# A helical minibinder at an aromatic site on a polyketide cyclase family protein

A surface that mixes aromatic rings, loop backbone and scattered charges poses a problem of balance. A binder must cover the nonpolar groups without crowding them, while compensating any polar groups that it takes away from water. The site considered here belongs to a Streptosporangiales protein of the polyketide cyclase / dehydrase and lipid transport family, and its partner is a 72-residue minibinder.

Target sequence: MKARLVTEVAGIVEASVEQVWQVLAGAPAEQGTTVEPDRHTITHQGGWWYRGEWTLSPHPDGTRVVHRVYDVAESMRWCVRPANRFFIGFRERTREGFAARLGVIARRLGCACRVT

Starting binder sequence: SKLMEYYEEAKKILEKIGDEGAREILELLEKMVEKNGDLLDAYLNGEIGGESSAVQEFIMLMFAFEEYAKSQ

In silico complex, binder last:
């Protein structure tokens, strides 16, 4: 196993797990998407290094949303050093994109959200 | 398209280098162009951000290619 956690971000959407799930899972799946409704988890796997996971769980204020990104590269790992600058910017871009995505979900559901 | 311009220039450089690392980079780039060309071109034209796995992998490959070519 070569998966390496790159970043993890989390937040709360003030709606039920099922409401948040329907918005999150209702988007058309790109190639490499696995949907596991029984675990409220969606995984996006690229053809090289990227694996992103979205997991929902109950929270007293609604739904806790966790997004984790892993590096699962089996090939071309020799380029890890030159990619280091990519990962510095990537973590910030991921946090920003996560916040924006929670905002879109919350707007569709007419509720509040926050990044934790 | 911007993607095809990038691809053709990268291909020329990688074929000139011609070693195993260059072949690995070119093969992966060709797969990305084949599978996700319209999406990646939209990204390069500023029409979309980097939210998808395909775009994130492409950005990392661009960094890797440019550093590899520079080290030659």
């Amino acid at each position: 196993m070569k998966a390496r956690l790159v970043t993890e971000v989390a937040g709360i959407v003030e709606a039920s797990v099922e409401q948040v799930w329907q918005v999150l899972a209702g988007a058309p799946a790109e190639q490499g998407t696995t949907v596991e409704p029984d675990r409220h988890t969606i995984t996006h796997q690229g053809g090289w290094w990227y694996r992103g996971e979205w997991t929902l769980s109950p929270h007293p204020d609604g739904t806790r949303v966790v997004h984790r990104v892993y590096d699962v590269a089996e090939s071309m790992r020799w380029c890890v050093r030159p990619a280091n600058r990519f990962f510095i910017g990537f973590r910030e871009r991921t946090r920003e994109g996560f916040a924006a995505r929670l905002g879109v979900i919350a707007r569709r559901l007419g509720c509040a959200c926050r990044v934790t | 398209s911007k993607l095809m311009e990038y691809y053709e220039e990268a291909k020329k450089i990688l074929e000139k280098i011609g070693d195993e690392g260059a072949r690995e980079i070119l093969e992966l780039l060709e797969k990305m162009v084949e599978k996700n060309g319209d999406l990646l071109d939209a990204y390069l034209n500023g029409e979309i951000g980097g939210e998808s796995s395909a775009v994130q992998e492409f950005i990392m490959l661009m960094f890797a290619f440019e550093e590899y070519a520079k080290s030659q």

All structures and binding outcomes described here come from computation, not measurement. Each round makes one or more replacements in the reference, meaning the best design so far, and is judged against it.

## Helix 3 and the loop around target W48

In round 1, following E57A, the binder is predicted to bind the target far more weakly. In the reference, E57 on binder helix 3 lies against target G46, W48, W49 and Y50 and hydrogen-bonds to the backbone from G47 through Y50. A carboxylate is well suited to accepting hydrogen bonds from a run of backbone amides, whereas alanine has neither the reach nor the polar atoms. The variant cannot be placed reliably on the target, plausibly because this anchor is gone.

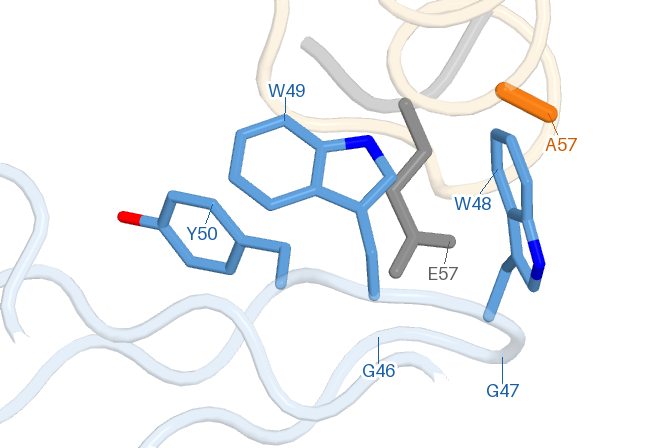
E57A is shown with target G46, G47, W48, W49 and Y50, with the old side chain in gray, the new one in orange and target residues in blue. Here and below, any dashes link polar atoms that lie close in one sampled model; a bond that most other predictions lack is treated as absent in the text.

Round 2 introduces I25V/M60Q/A64V, which, per the model, probably lowers affinity. In the reference, I25 on binder helix 2 touches target M76 and W78. On helix 3, A64 meets target C79, and M60 sits among target W48, W49, A83, F86 and F87. Putting a polar glutamine amide into that nonpolar pocket is a likely cost, but the variant has no dependable pose, and either valine could contribute.

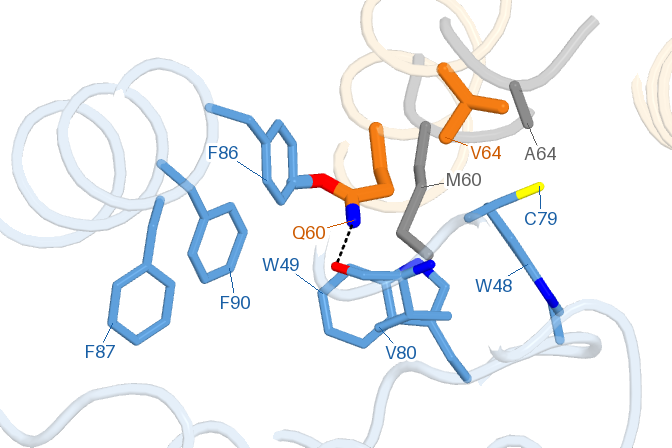
M60Q and A64V are shown with target W48, W49, C79, V80, F86, F87 and F90.

In round 3, the E57L variant is predicted to perform far worse than the reference. Leucine offers more bulk than alanine for contact with target W48, W49 and Y50, yet its side chain cannot hydrogen-bond to their backbone, and again no clear binding mode emerges. Nonpolar contact alone appears insufficient at binder position 57.

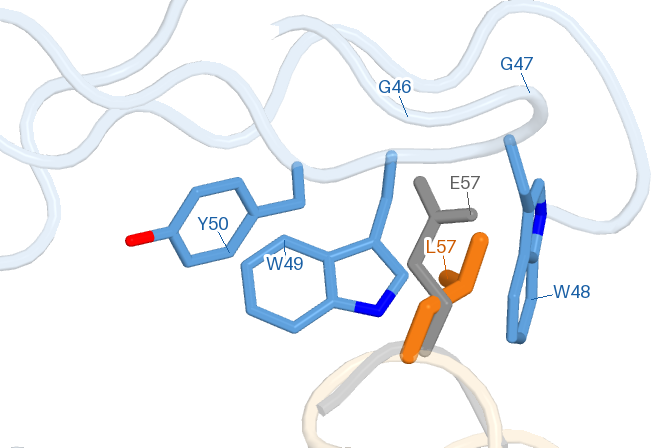
E57L, with the variant laid onto the earlier design's pose, is shown beside target G46 through Y50.

L61P, in round 4, is likely neutral for predicted binding. Binder L61 rests against target W48, and proline keeps that contact while the pose shifts. Binder E24 loses its contact with target M76 and its hydrogen bond to W78, and binder I25 trades target W78 for F86. Meanwhile, binder K31 reaches target W48, and binder E57 gains a backbone hydrogen bond to target W49. Proline usually strains a helix, but here the gains and losses may cancel. The starting design remains the reference.

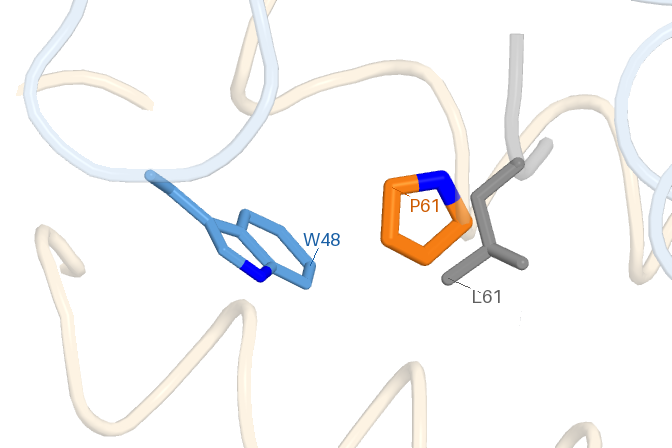
L61P is shown beside target W48, with the old binder laid onto the new pose.

## The aromatic pocket and its surroundings

With M60F in round 5, the modelled interaction is reinforced. Phenylalanine keeps the methionine's contacts with target W48, W49, A83 and F86, adds C79 and gives up F87. Elsewhere, binder E24 and L28 settle against target W78 and binder M32 against target W48, while binder A64 leaves target C79. A rigid ring may fill this aromatic pocket with less loss of freedom than flexible methionine. M60F is carried forward.

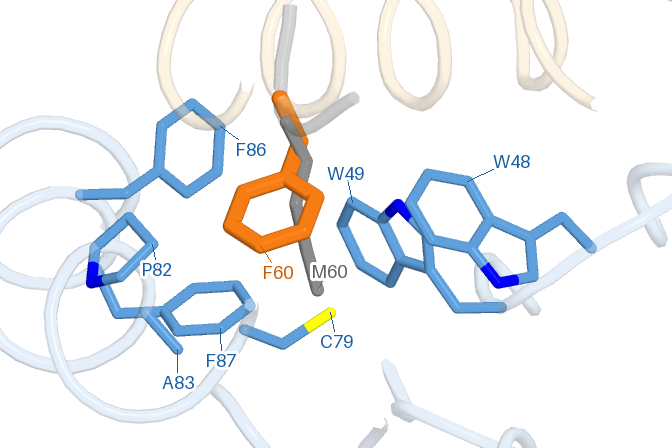
M60F is shown among target W48, W49, C79, P82, A83, F86 and F87.

Following E57S in round 6, binding is expected to be far weaker than in the new reference. Serine can form hydrogen bonds, but it is uncharged and probably too short to reach the target backbone from G47 to Y50 as glutamate does. The variant finds no convincing position on the target, suggesting that polarity alone is not enough either.

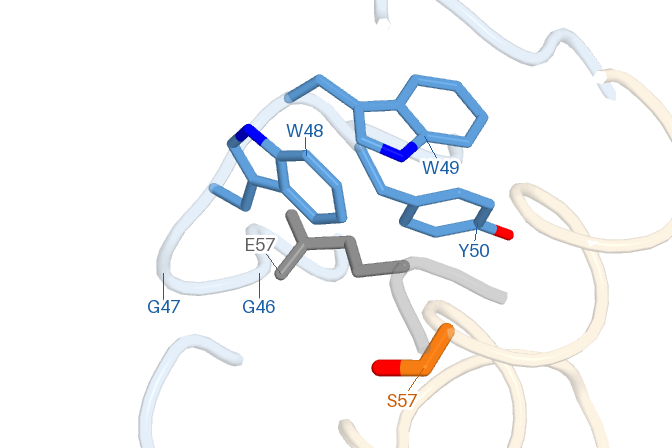
E57S is shown with target G46 through Y50.

In round 7, the model indicates that A64M probably lowers affinity. Binder A64 now lies against target W78 and P82, and methionine keeps both while adding C79. However, binder F60 loses target C79, binder L28 loses target W78, and binder E24 loses target M76. The longer side chain seems to win its own contact at the expense of its neighbours, and alanine stays.

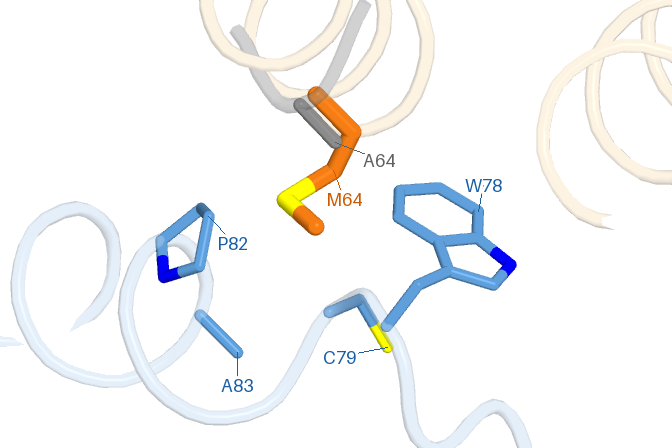
A64M is shown with target W78, C79, P82 and A83.

The I25L/E57Y/L61M variant of round 8 performs far worse than the reference in the prediction. Beforehand, binder I25 touches target W78 and binder L61 touches target W48 and W78; afterwards, no pose can be trusted. Both of these replacements are conservative, so suspicion falls on E57Y, which puts a bulky phenol where the carboxylate meets the target loop. That fits the earlier rounds, although this one does not isolate it.

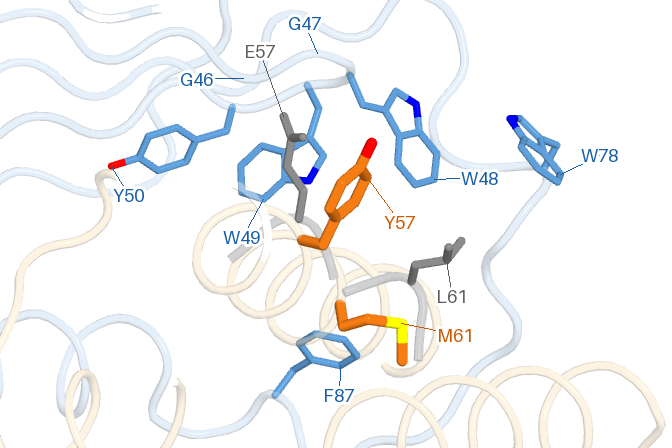
E57Y and L61M are shown with target G46 through Y50, W78 and F87.

In round 9, S53D/E57D/E67I is likely to be highly detrimental to computed binding. In the reference, binder S53 hydrogen-bonds to target E30 and touches Y50, while binder E67 touches target P82 and forms a salt bridge with R85. Aspartate at position 53 could repel target E30, isoleucine cannot keep the salt bridge, and aspartate at 57 retains the charge on a chain one methylene shorter. The variant's placement is uncertain, and these possible costs cannot be separated.

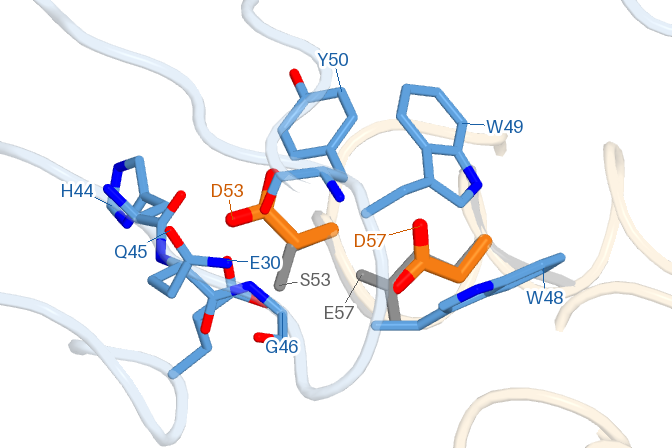
E57D and S53D, with the variant laid onto the earlier design's pose, are shown with target E30, H44, Q45, G46, W48, W49 and Y50.

Due to K35I, in round 10, the predicted interaction is undermined. K35 on binder helix 2 only grazes target Q31, and isoleucine makes no consistent contact with the target. Binder E24, L28 and L61 lose their packing against target W78, while binder I25, F60 and A64 gain target M76, F87 and C79, respectively. These exchanges do not clearly explain the decline. Lysine is retained.

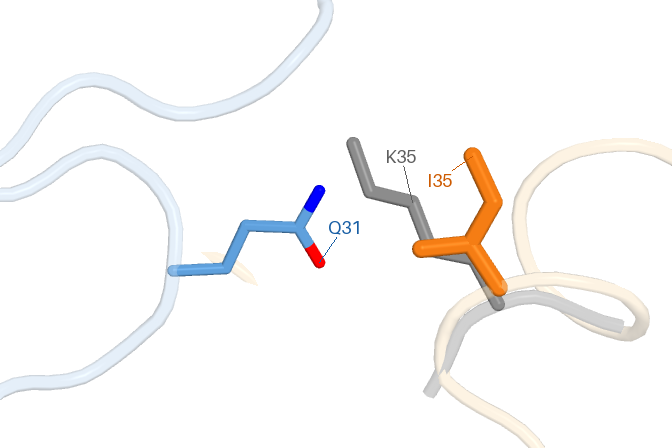
K35I is shown with target Q31.

Following F60W in round 11, the binder is expected to hold the target far more weakly. Binder F60 is already surrounded by target W48, W49, C79, A83 and F86, and the tryptophan variant yields no well-defined complex. Since the pocket accepts both methionine and phenylalanine, the larger indole probably exceeds the space available.

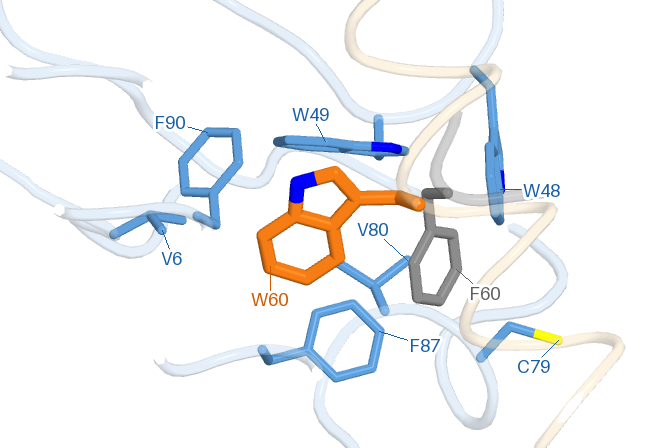
F60W is shown with target V6, W48, W49, C79, V80, F87 and F90.

## Helix 2 against target M76 and W78

Round 12 makes the replacement G21R, which, per the model, probably boosts affinity. Binder G21 scarcely reaches target W78, whereas arginine lies against it. Its long chain and flat, cationic end both suit an indole ring, and replacing glycine may also steady helix 2. The surrounding contacts rearrange just as they do with K35I, which has the opposite outcome, so that rearrangement is unlikely to explain the gain. G21R joins M60F in the reference.

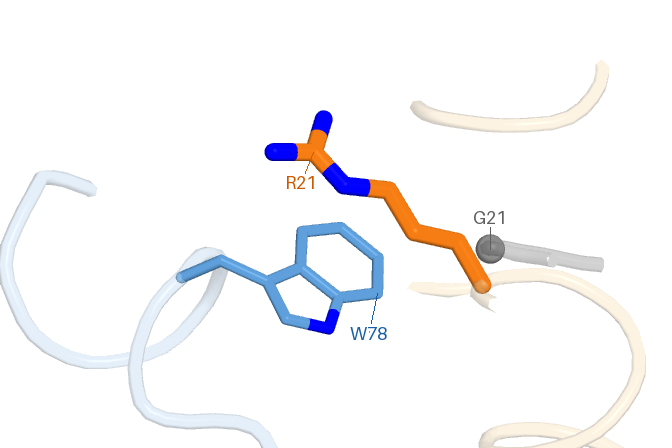
G21R is shown with target W78.

In round 13, the E24R variant is computed to perform far worse than the reference. Binder E24 rests on target M76 and hydrogen-bonds to W78, while arginine loses the bond and only brushes M76. Glutamate can accept a hydrogen bond from a tryptophan NH, a role that the arginine side chain cannot fill. A positive charge one turn from binder R21 may add to the penalty, which could explain why losing the same bond in round 4 costs so little.

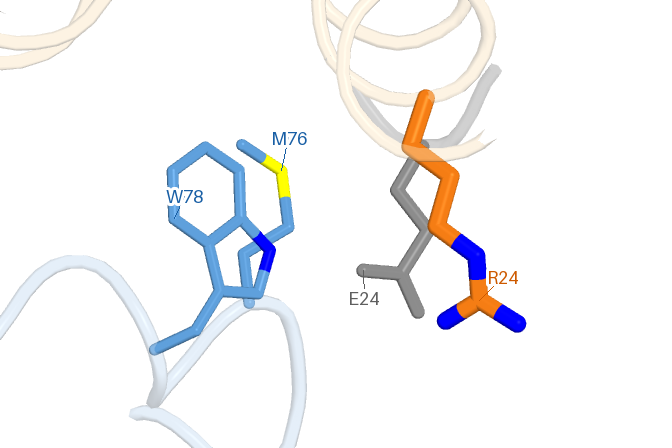
E24R is shown with target M76 and W78.

I25M, in round 14, is predicted to be roughly neutral for binding. Methionine touches target M76 and W78 just as isoleucine does, so this binder position appears to accept either a branched or an unbranched nonpolar side chain. The reference keeps I25.

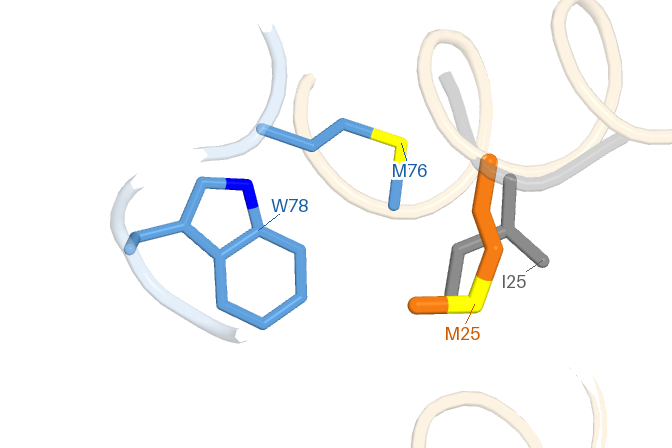
I25M is shown with target M76 and W78.

## The contact face of helix 3

With E24V/E57Y/L61Y in round 15, the modelled interaction is severely undermined. The replacements remove both the binder glutamate that bonds to target W78 and the one that bonds to the target loop backbone, and they enlarge the side chain facing target W48. No reliable pose results. Other replacements of either glutamate are very costly by themselves, so little can be inferred about tyrosine at binder position 61.

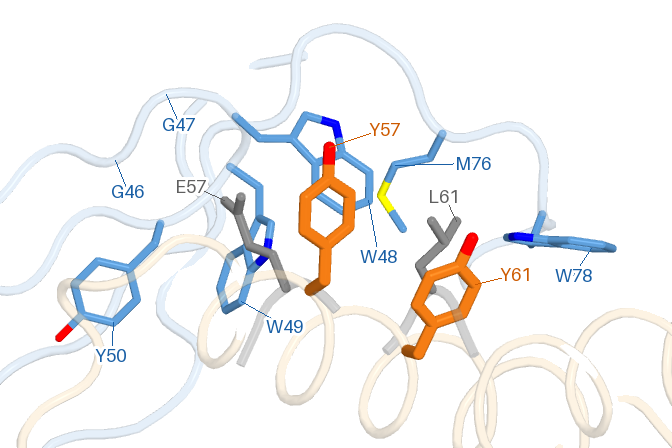
E57Y and L61Y are shown with target G46 through Y50, M76 and W78.

Following A64M in round 16, now in the presence of R21, the binder is again predicted to bind more weakly. Here alanine touches target C79, and methionine adds W78 with no loss elsewhere, so the contacts do not account for the result. The displacement of neighbours in round 7 is therefore at most a partial explanation, although both rounds suggest that this position prefers a small residue.

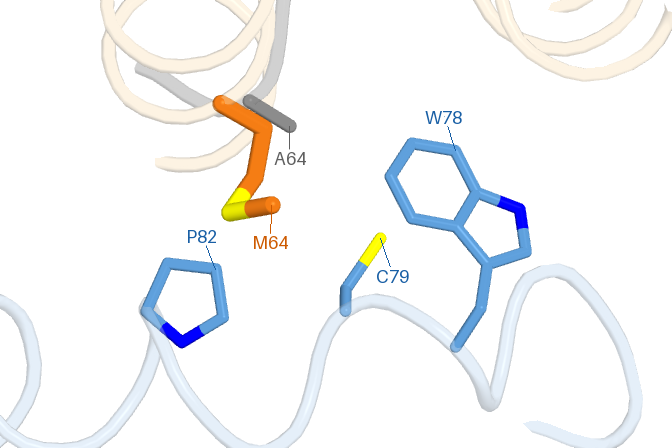
A64M is shown with target W78, C79 and P82.

Round 17 introduces I59A/F60L/E67S, which, per the model, probably boosts affinity by a large margin. Binder A59 keeps the contact that isoleucine makes with target F86. Binder L60 retains target W48, W49, V80 and F86 but gives up C79, A83 and F87. Binder S67 loses the glutamate's salt bridge to target R85 and has no lasting contact, while binder F63 gains target A83. Smaller side chains may let helix 3 seat more comfortably, but no single replacement can take the credit. All three are carried forward.

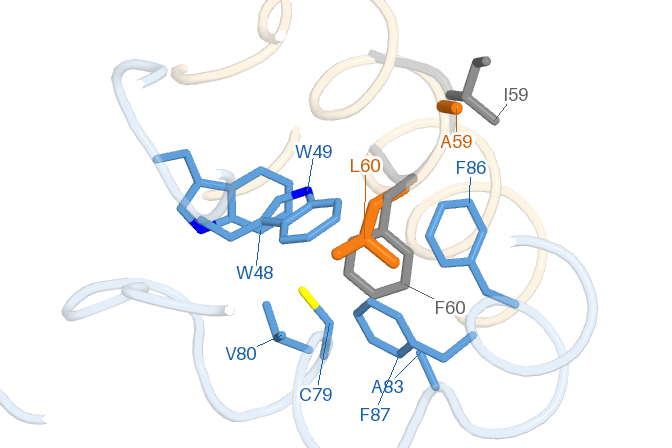
F60L and I59A are shown with target W48, W49, C79, V80, A83, F86 and F87.

## The interface as a whole

The best design is that of round 17, which differs from the start by G21R/I59A/M60L/E67S. Its predicted binding is far better than that of the starting design, and its interface is modelled with confidence.

Final binder sequence: SKLMEYYEEAKKILEKIGDERAREILELLEKMVEKNGDLLDAYLNGEIGGESSAVQEFALLMFAFESYAKSQ

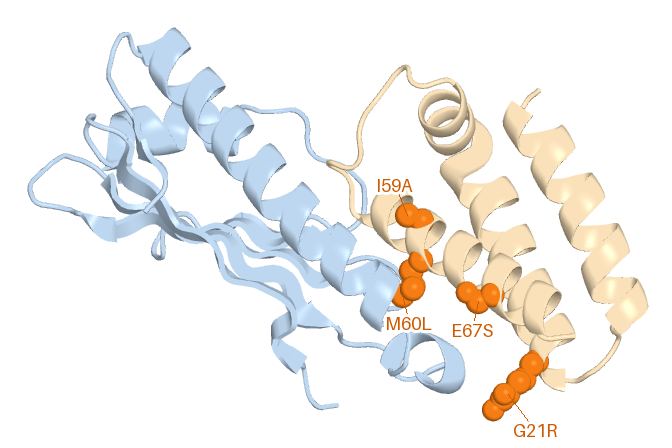
The whole final complex is shown with the target in pale blue, the binder in pale orange and the side chains that differ from the start as orange spheres.

Above all, the predictions favor glutamate at binder position 57, bonded to the target backbone from G47 to Y50. Alanine, leucine and serine each fare far worse there, as do combinations containing aspartate or tyrosine. At binder position 60, they favor a nonpolar side chain of moderate size against target W48, W49 and F86. Phenylalanine improves on methionine and leucine belongs to the best combination, while tryptophan, and possibly glutamine, should be avoided.

On helix 2, the favored arrangement surrounds target M76 and W78 with arginine at binder position 21, glutamate at 24, and isoleucine or methionine at 25, alongside the untested L28. Reversing the charge at 24 is strongly disfavored, and lysine is preferred to isoleucine at 35.

Along the rest of helix 3, the best design keeps S53 bonded to target E30, together with contacts from binder Q56, L61, F63 and Y68. Of these, only L61 is varied alone, and it tolerates proline. The predictions favor alanine over methionine at position 64 and, at least in combination with L60, small residues at 59 and 67, even at the price of a salt bridge.